Interviewer: The target is a bacterial NIF system FeS cluster assembly NifU N-terminal domain-containing protein.

Target sequence: MRDDDGLRDLYQEVIFDHNRKPRNFHAMDDASHRADGHNPLCGDQLTVYAKVSDGIVQDVSFVGHGCAISTASASLMTEAVRGQSVEQVEALFRNIHAMLTEAHPDCDLGKLEVLSGVREFPSRVKCATLAWHTLHNAITRAGDTAVTE

Starting binder: GLSKSEVRNLIFYFTVDLLDQFEDGFDILYDAVLDVYAENGGRDVFSDDDFERAFFRFVELFERAHPGVDLRALAAAFRADYAEFRRRQ

The two are predicted to dock like this:
Amino acid sequence: MRDDDGLRDLYQEVIFDHNRKPRNFHAMDDASHRADGHNPLCGDQLTVYAKVSDGIVQDVSFVGHGCAISTASASLMTEAVRGQSVEQVEALFRNIHAMLTEAHPDCDLGKLEVLSGVREFPSRVKCATLAWHTLHNAITRAGDTAVTE
Amino acid sequence: GLSKSEVRNLIFYFTVDLLDQFEDGFDILYDAVLDVYAENGGRDVFSDDDFERAFFRFVELFERAHPGVDLRALAAAFRADYAEFRRRQ
């Protein structure tokens, strides 16, 4: 149970900031990996671009249309994963998913904790995780636009 | 029961888009929660029914302040999530 009104106010300010001024909010012409994500419940749609080399996410960006939660989550994600190894990104994703569905992540999630309040609302959890699922797909699919049929 | 602050915070996560787009959104949210707080005798313990009333009071006050805004999709999303919330209780 969240107990500190001052902490809740700070979380709200971070969500507003990342929704109003999303970081890394642009297409990336030279991305090595990309994927599209769509949340049919609220109509969120986004594309995640990543430049991955030597097992490191060197750069990451996104574009799209969505609710404030999905936009803020994507923005926060790009800040958290930039410069991290693919293994670290996978660990972050598991811990974000745990925080949003089960309440016991393995580690301190830092600024990403501002999204923790969505766990009470199943529809909002899907908004908050969309960017993370999309990045995971981009990285594991090795640029799906090149996948042969 | 939920405190007044907890109710306000939960409604925030549902209404971020409105609170971001409309400068009076937080004032409306605070007013909605305070209305229900007064109606339950000023006790800082909101039942599940009080939480629902606070959300729909917010919708009512928001529509009154911004008659051109369509909140039907938001209200439907809340009803779906609230039904799940009630089941977990």

Designer: Every structure and outcome here is computed, not measured.

Interviewer: Would the first round's mutations, N9G and L19S, mature affinity?

Designer: No, they erode predicted affinity. In binder helix 1, Asn9 lies against target Arg8 and hydrogen-bonds to target Gln12, while Leu19 grazes target Phe16. The variant cannot be placed reliably. Glycine may loosen the helix, but neither mutation is tested alone.

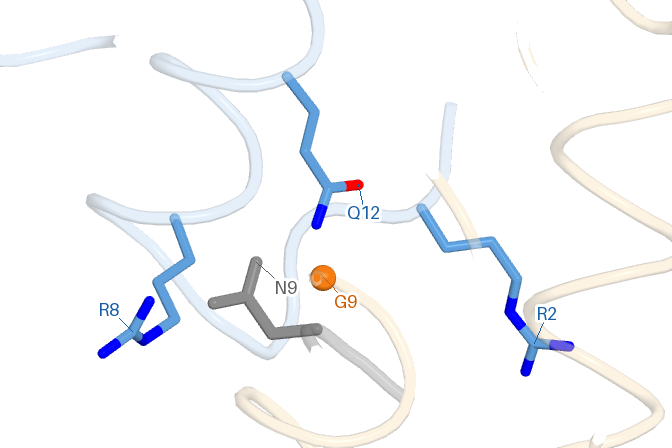
N9G near target Arg8 and Gln12, with the old side chain gray, the new residue orange and the target blue. In every panel, a dashed line is a polar contact in that particular model; the text follows the consensus of the predictions, so the two can differ.

Interviewer: Would the binder bind better or worse after D17V?

Designer: Worse, the prediction says. Binder Asp17 sits against target Cys67 and Ala68, hydrogen-bonding to the latter's backbone. Valine's side chain cannot make that bond, a plausible cause, though the variant's placement is uncertain.

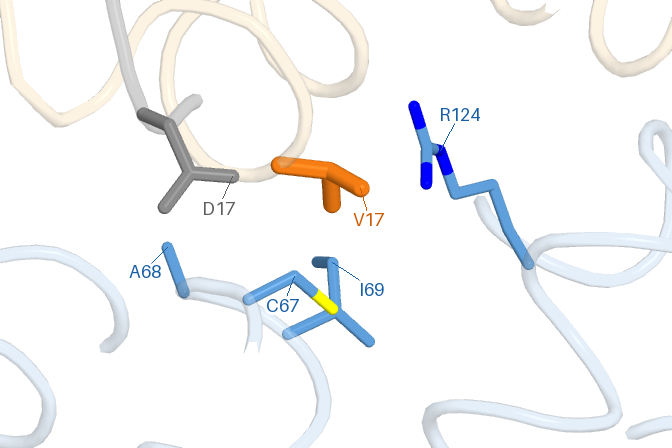
D17V laid onto the earlier design's pose, beside target Cys67, Ala68, Ile69 and Arg124.

Interviewer: Is L19F likely to harm binding?

Designer: Yes, it is predicted to be very harmful, and no dependable bound arrangement emerges. Binder Leu19 hardly reaches target Phe16, so its contacts don't explain the loss. Perhaps the ring crowds the binder's own fold.

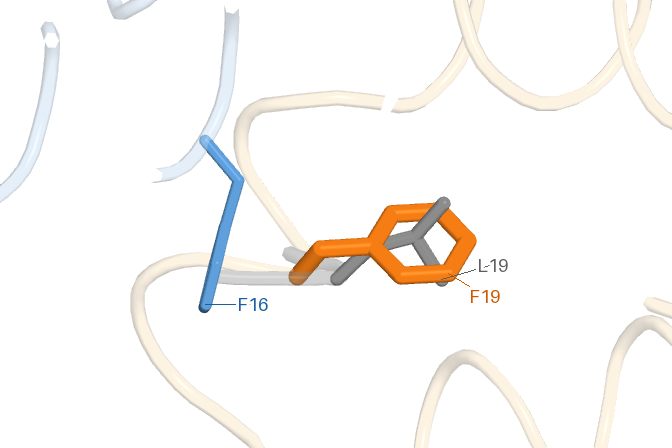
L19F beside target Phe16.

Interviewer: Would L2Y count as affinity-maturing?

Designer: Yes, predicted affinity improves, and this variant replaces the start as the reference that later mutations build on. Neither residue at this loop position holds a steady target contact. Binder Arg8 gains a salt bridge to target Asp5, so the benefit may be indirect.

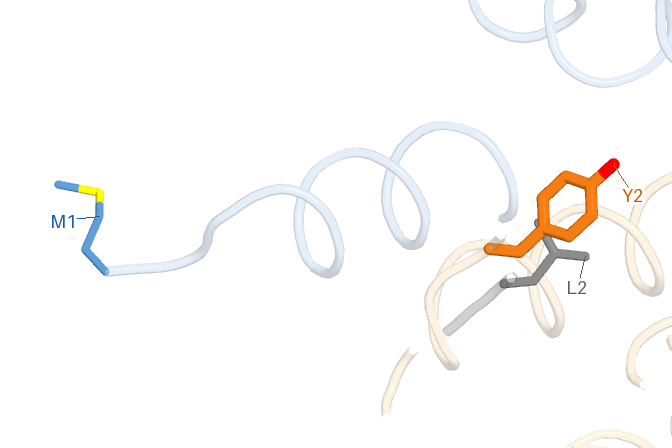
L2Y with target Met1.

Interviewer: Better or worse with Y13L and D31R?

Designer: Neither; predicted binding is similar, and the reference stays. Binder Leu13 still meets target Gly117 and Val118, but gives up tyrosine's contacts with target Ile15 and Leu115 and its hydrogen bond to the Val114 backbone. Binder position 31 has no steady contact either way. Gains elsewhere, including a hydrogen bond from binder Tyr2 to target Glu120, may compensate.

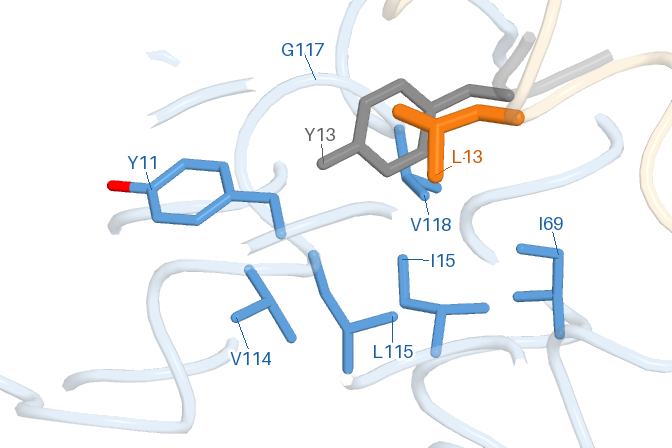
Y13L among target Ile15, Val114, Leu115, Gly117 and Val118.

Interviewer: Is S5W likely to hurt?

Designer: Yes, modelled binding weakens. Binder Ser5 hydrogen-bonds to target Asp5 and Arg8, whereas tryptophan leans on target Asp4. Binder Arg8 also shifts its salt bridge from target Asp5 to Asp9. A small polar residue seems to suit this charged patch.

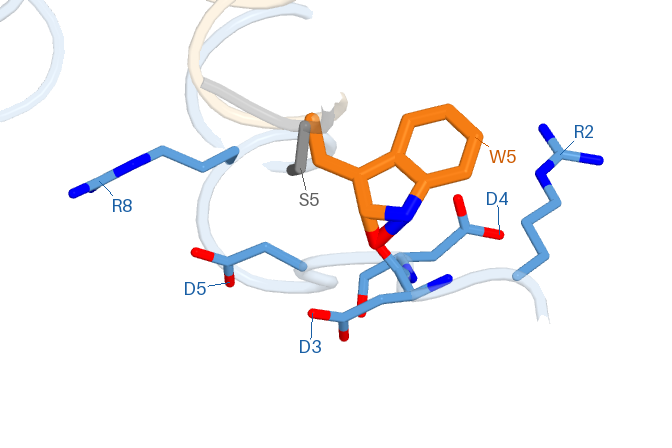
S5W near target Asp4, Asp5 and Arg8.

Interviewer: Does F12N mature affinity?

Designer: No, predicted affinity falls sharply. Binder Phe12 rests against target Gln12, Ile15 and Phe16. The variant has no trustworthy placement, but small, polar asparagine presumably cannot cover that largely hydrophobic surface.

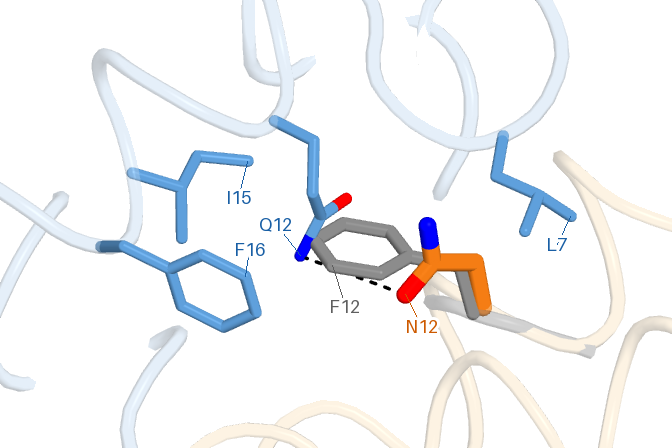
F12N beside target Gln12, Ile15 and Phe16.

Interviewer: Would Y13L with F26R bind better or worse?

Designer: Better, as modelled, and both enter the reference. In binder helix 2, Arg26 keeps phenylalanine's contacts with target Gln12 and Phe16, adding a hydrogen bond to that glutamine and a salt bridge to target Glu13. Binder Leu13 again covers less than tyrosine, and binder Tyr30 gains a hydrogen bond to target Asp9. The earlier neutral pair hints that F26R matters more, without isolating it.

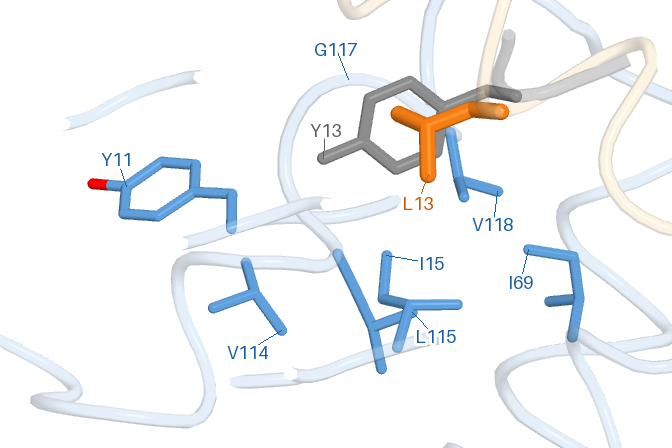
Y13L with target Ile15, Val114, Gly117 and Val118.

Interviewer: Is N9D likely to be harmful?

Designer: Yes, binding is expected to suffer. Binder Asp9 stays against target Arg8 and even adds a salt bridge to it. However, binder Arg8 loses its bridge to target Asp9, and binder Arg26 its packing against target Gln12. Those losses may outweigh the new charge pair.

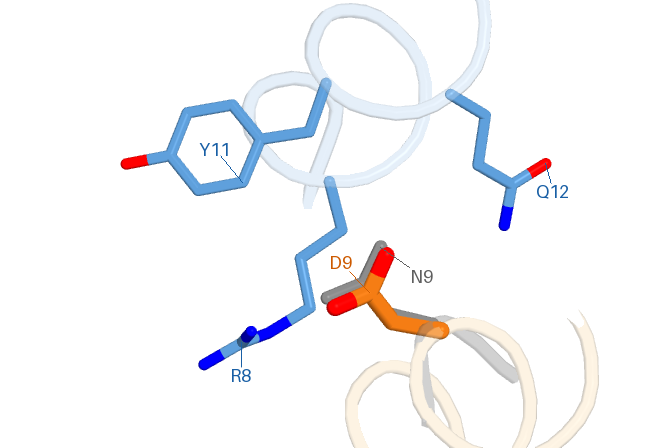
N9D near target Arg8, Tyr11 and Gln12.

Interviewer: Would A77Q be an affinity-maturing mutation?

Designer: Yes, it raises computed affinity and joins the reference. In binder helix 4, Ala77 has no steady target contact, while glutamine just reaches target Ser123 and Arg124. Binder Phe14 also settles against that arginine, so the longer polar side chain may help organize this edge.

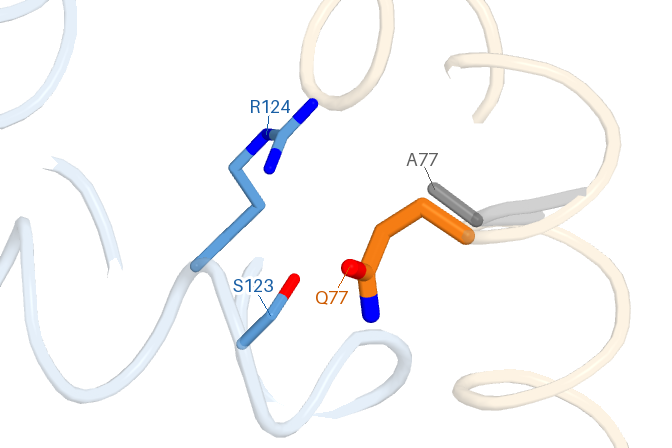
A77Q beside target Ser123 and Arg124.

Interviewer: Better or worse after F14M and F85Y?

Designer: Far worse, by prediction. Binder Met14 keeps its contact with target Phe121 and its backbone hydrogen bond to target Arg124, but loses the ring's packing against that arginine. Binder Tyr85 gains a hydrogen bond to target Glu120 and loses touch with target Arg119. Either mutation could be responsible.

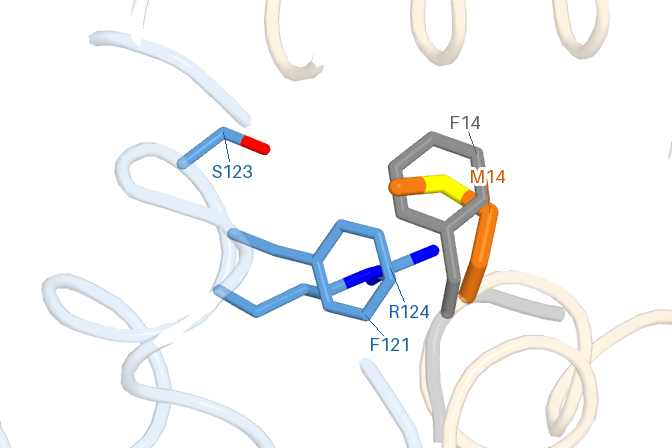
F14M near target Phe121, Ser123 and Arg124.

Interviewer: Would F85K harm binding?

Designer: No, it is predicted to be neutral, so the reference stands. Binder Phe85 lies against target Arg119 and Glu120. Lysine exchanges that packing for a salt bridge to the glutamate, apparently an even trade.

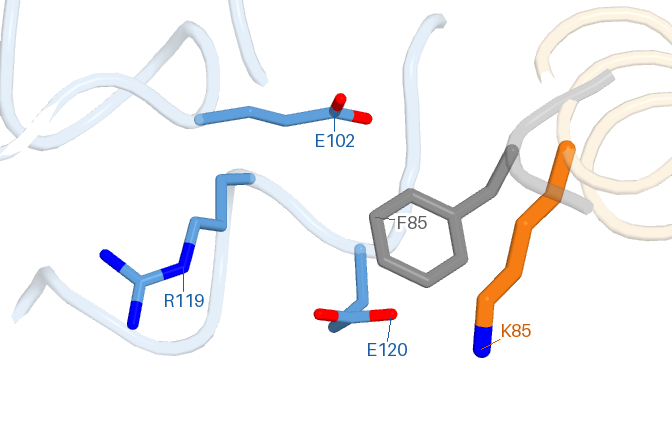
F85K with target Glu102, Arg119 and Glu120.

Interviewer: Do D44Q and E84R mature affinity?

Designer: No, computed affinity drops. Binder loop position 44 has no lasting target contact, and position 84 touches target Pro122 before and after. Binder Tyr2 loses its hydrogen bond to target Glu120, but the contacts don't show which mutation is at fault.

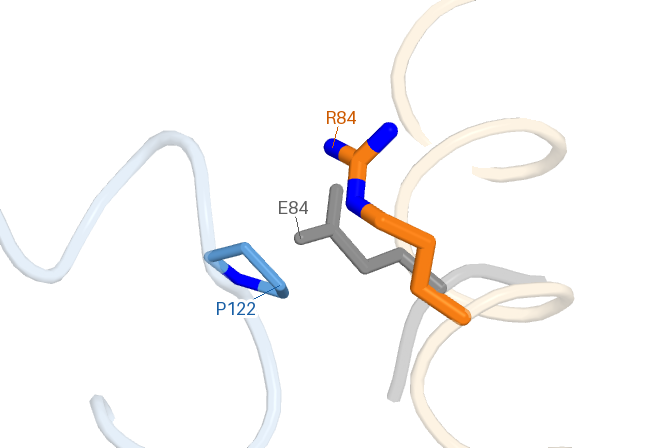
E84R beside target Pro122.

Interviewer: Would binding be better or worse with L10I and V16I?

Designer: Much worse, in the prediction. Binder Ile10 keeps target Glu120 and Phe121 but loses Gly117. Binder Ile16 adds target Ile15 to valine's partners, target Phe16, Ala68 and Ile69. Next door, binder Asp17 trades packing against target Ala68 for a salt bridge to target Arg124. This helix face may fit too closely to accept both changes of shape.

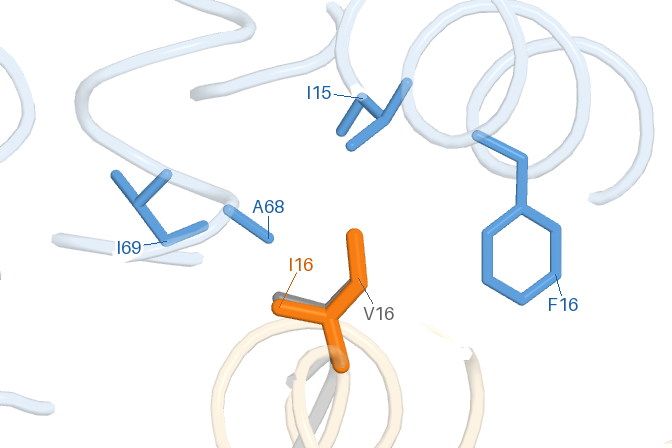
V16I among target Ile15, Phe16, Ala68 and Ile69.

Interviewer: Are R26N and E84L likely to do harm?

Designer: Yes, the predicted loss is large. Binder Asn26 only brushes target Gln12 and Phe16, without arginine's hydrogen bond or its salt bridge to target Glu13. Binder Leu84 still meets target Pro122, while binder Tyr2 loses its bond to target Glu120. Asparagine may be too short, though replacing binder Glu84 could also contribute.

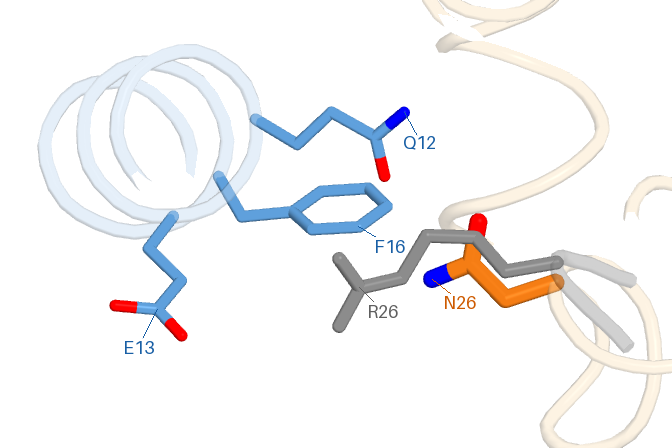
R26N near target Gln12, Glu13 and Phe16.

Interviewer: Would Y82R with F85R be affinity-maturing?

Designer: Yes, predicted affinity rises, and both join the reference. Binder Tyr82 only skims target Glu120, whereas Arg82 forms a salt bridge with it and hydrogen-bonds to its backbone. Binder Arg85 keeps phenylalanine's contact with that glutamate and bridges to it too. Together they seem to outweigh the nearby like charge of target Arg119 and a lost hydrogen bond between binder Ser5 and target Asp5.

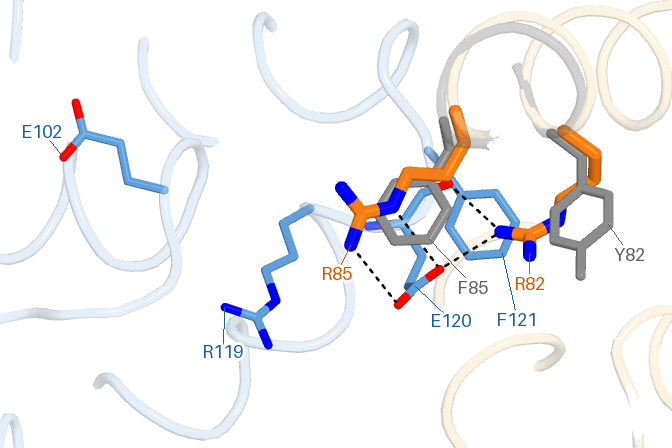
Y82R and F85R with target Glu102, Arg119, Glu120 and Phe121.

Interviewer: Better or worse after R26L?

Designer: Neither; modelled binding is similar, so the reference keeps Arg26. Leucine loses the polar bonds to target Gln12 and Glu13 but stays against target Phe16, and binder Arg85 gains a salt bridge to target Glu102. Packing may therefore matter more than charge at binder position 26.

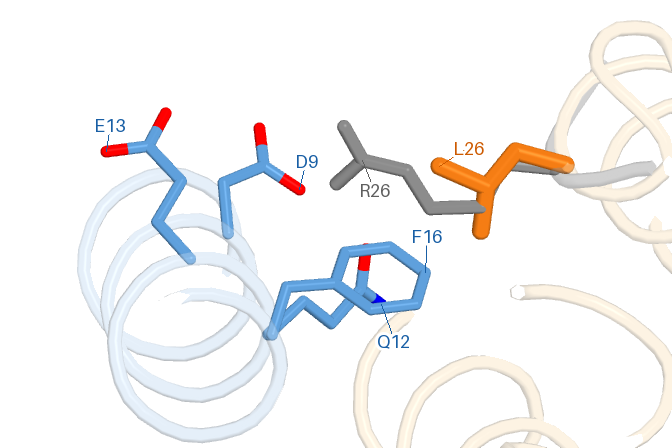
R26L near target Asp9, Gln12, Glu13 and Phe16.

Interviewer: Which design comes out best overall?

Designer: The one carrying L2Y, Y13L, F26R, A77Q, Y82R and F85R, which is predicted to bind far better than the start, with a confidently modelled interface.

Its sequence: GYSKSEVRNLIFLFTVDLLDQFEDGRDILYDAVLDVYAENGGRDVFSDDDFERAFFRFVELFERAHPGVDLRALAAQFRADRAERRRRQ

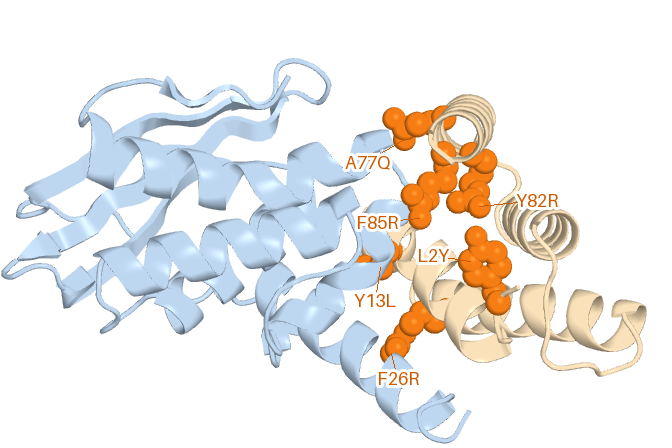
The whole final complex, with the target pale blue, the binder pale orange and side chains that differ from the start as orange spheres.

Interviewer: What does this target want from a binder?

Designer: The predictions favor a closely fitted hydrophobic face on binder helix 1. Phe12 and Val16 cover the surface around target Phe16, Leu10 and Phe14 meet target Phe121, and leucine or tyrosine at position 13 touches target Gly117 and Val118. Around that face, they favor keeping the binder's polar Ser5, Asn9 and Asp17, along with Leu19, and placing tyrosine at position 2.

Binder position 26 appears to need enough reach to lie against target Phe16, which arginine and leucine both provide. On binder helix 4, the predictions favor Gln77 beside target Ser123 and Arg124, Glu84 against target Pro122, and paired arginines at 82 and 85 around target Glu120.

They disfavor large rings at binder positions 5 and 19, a small polar residue at 12, valine at 17, and isoleucines at 10 and 16 together. A new salt bridge alone does not ensure better predicted binding, so weigh it against the contacts it displaces.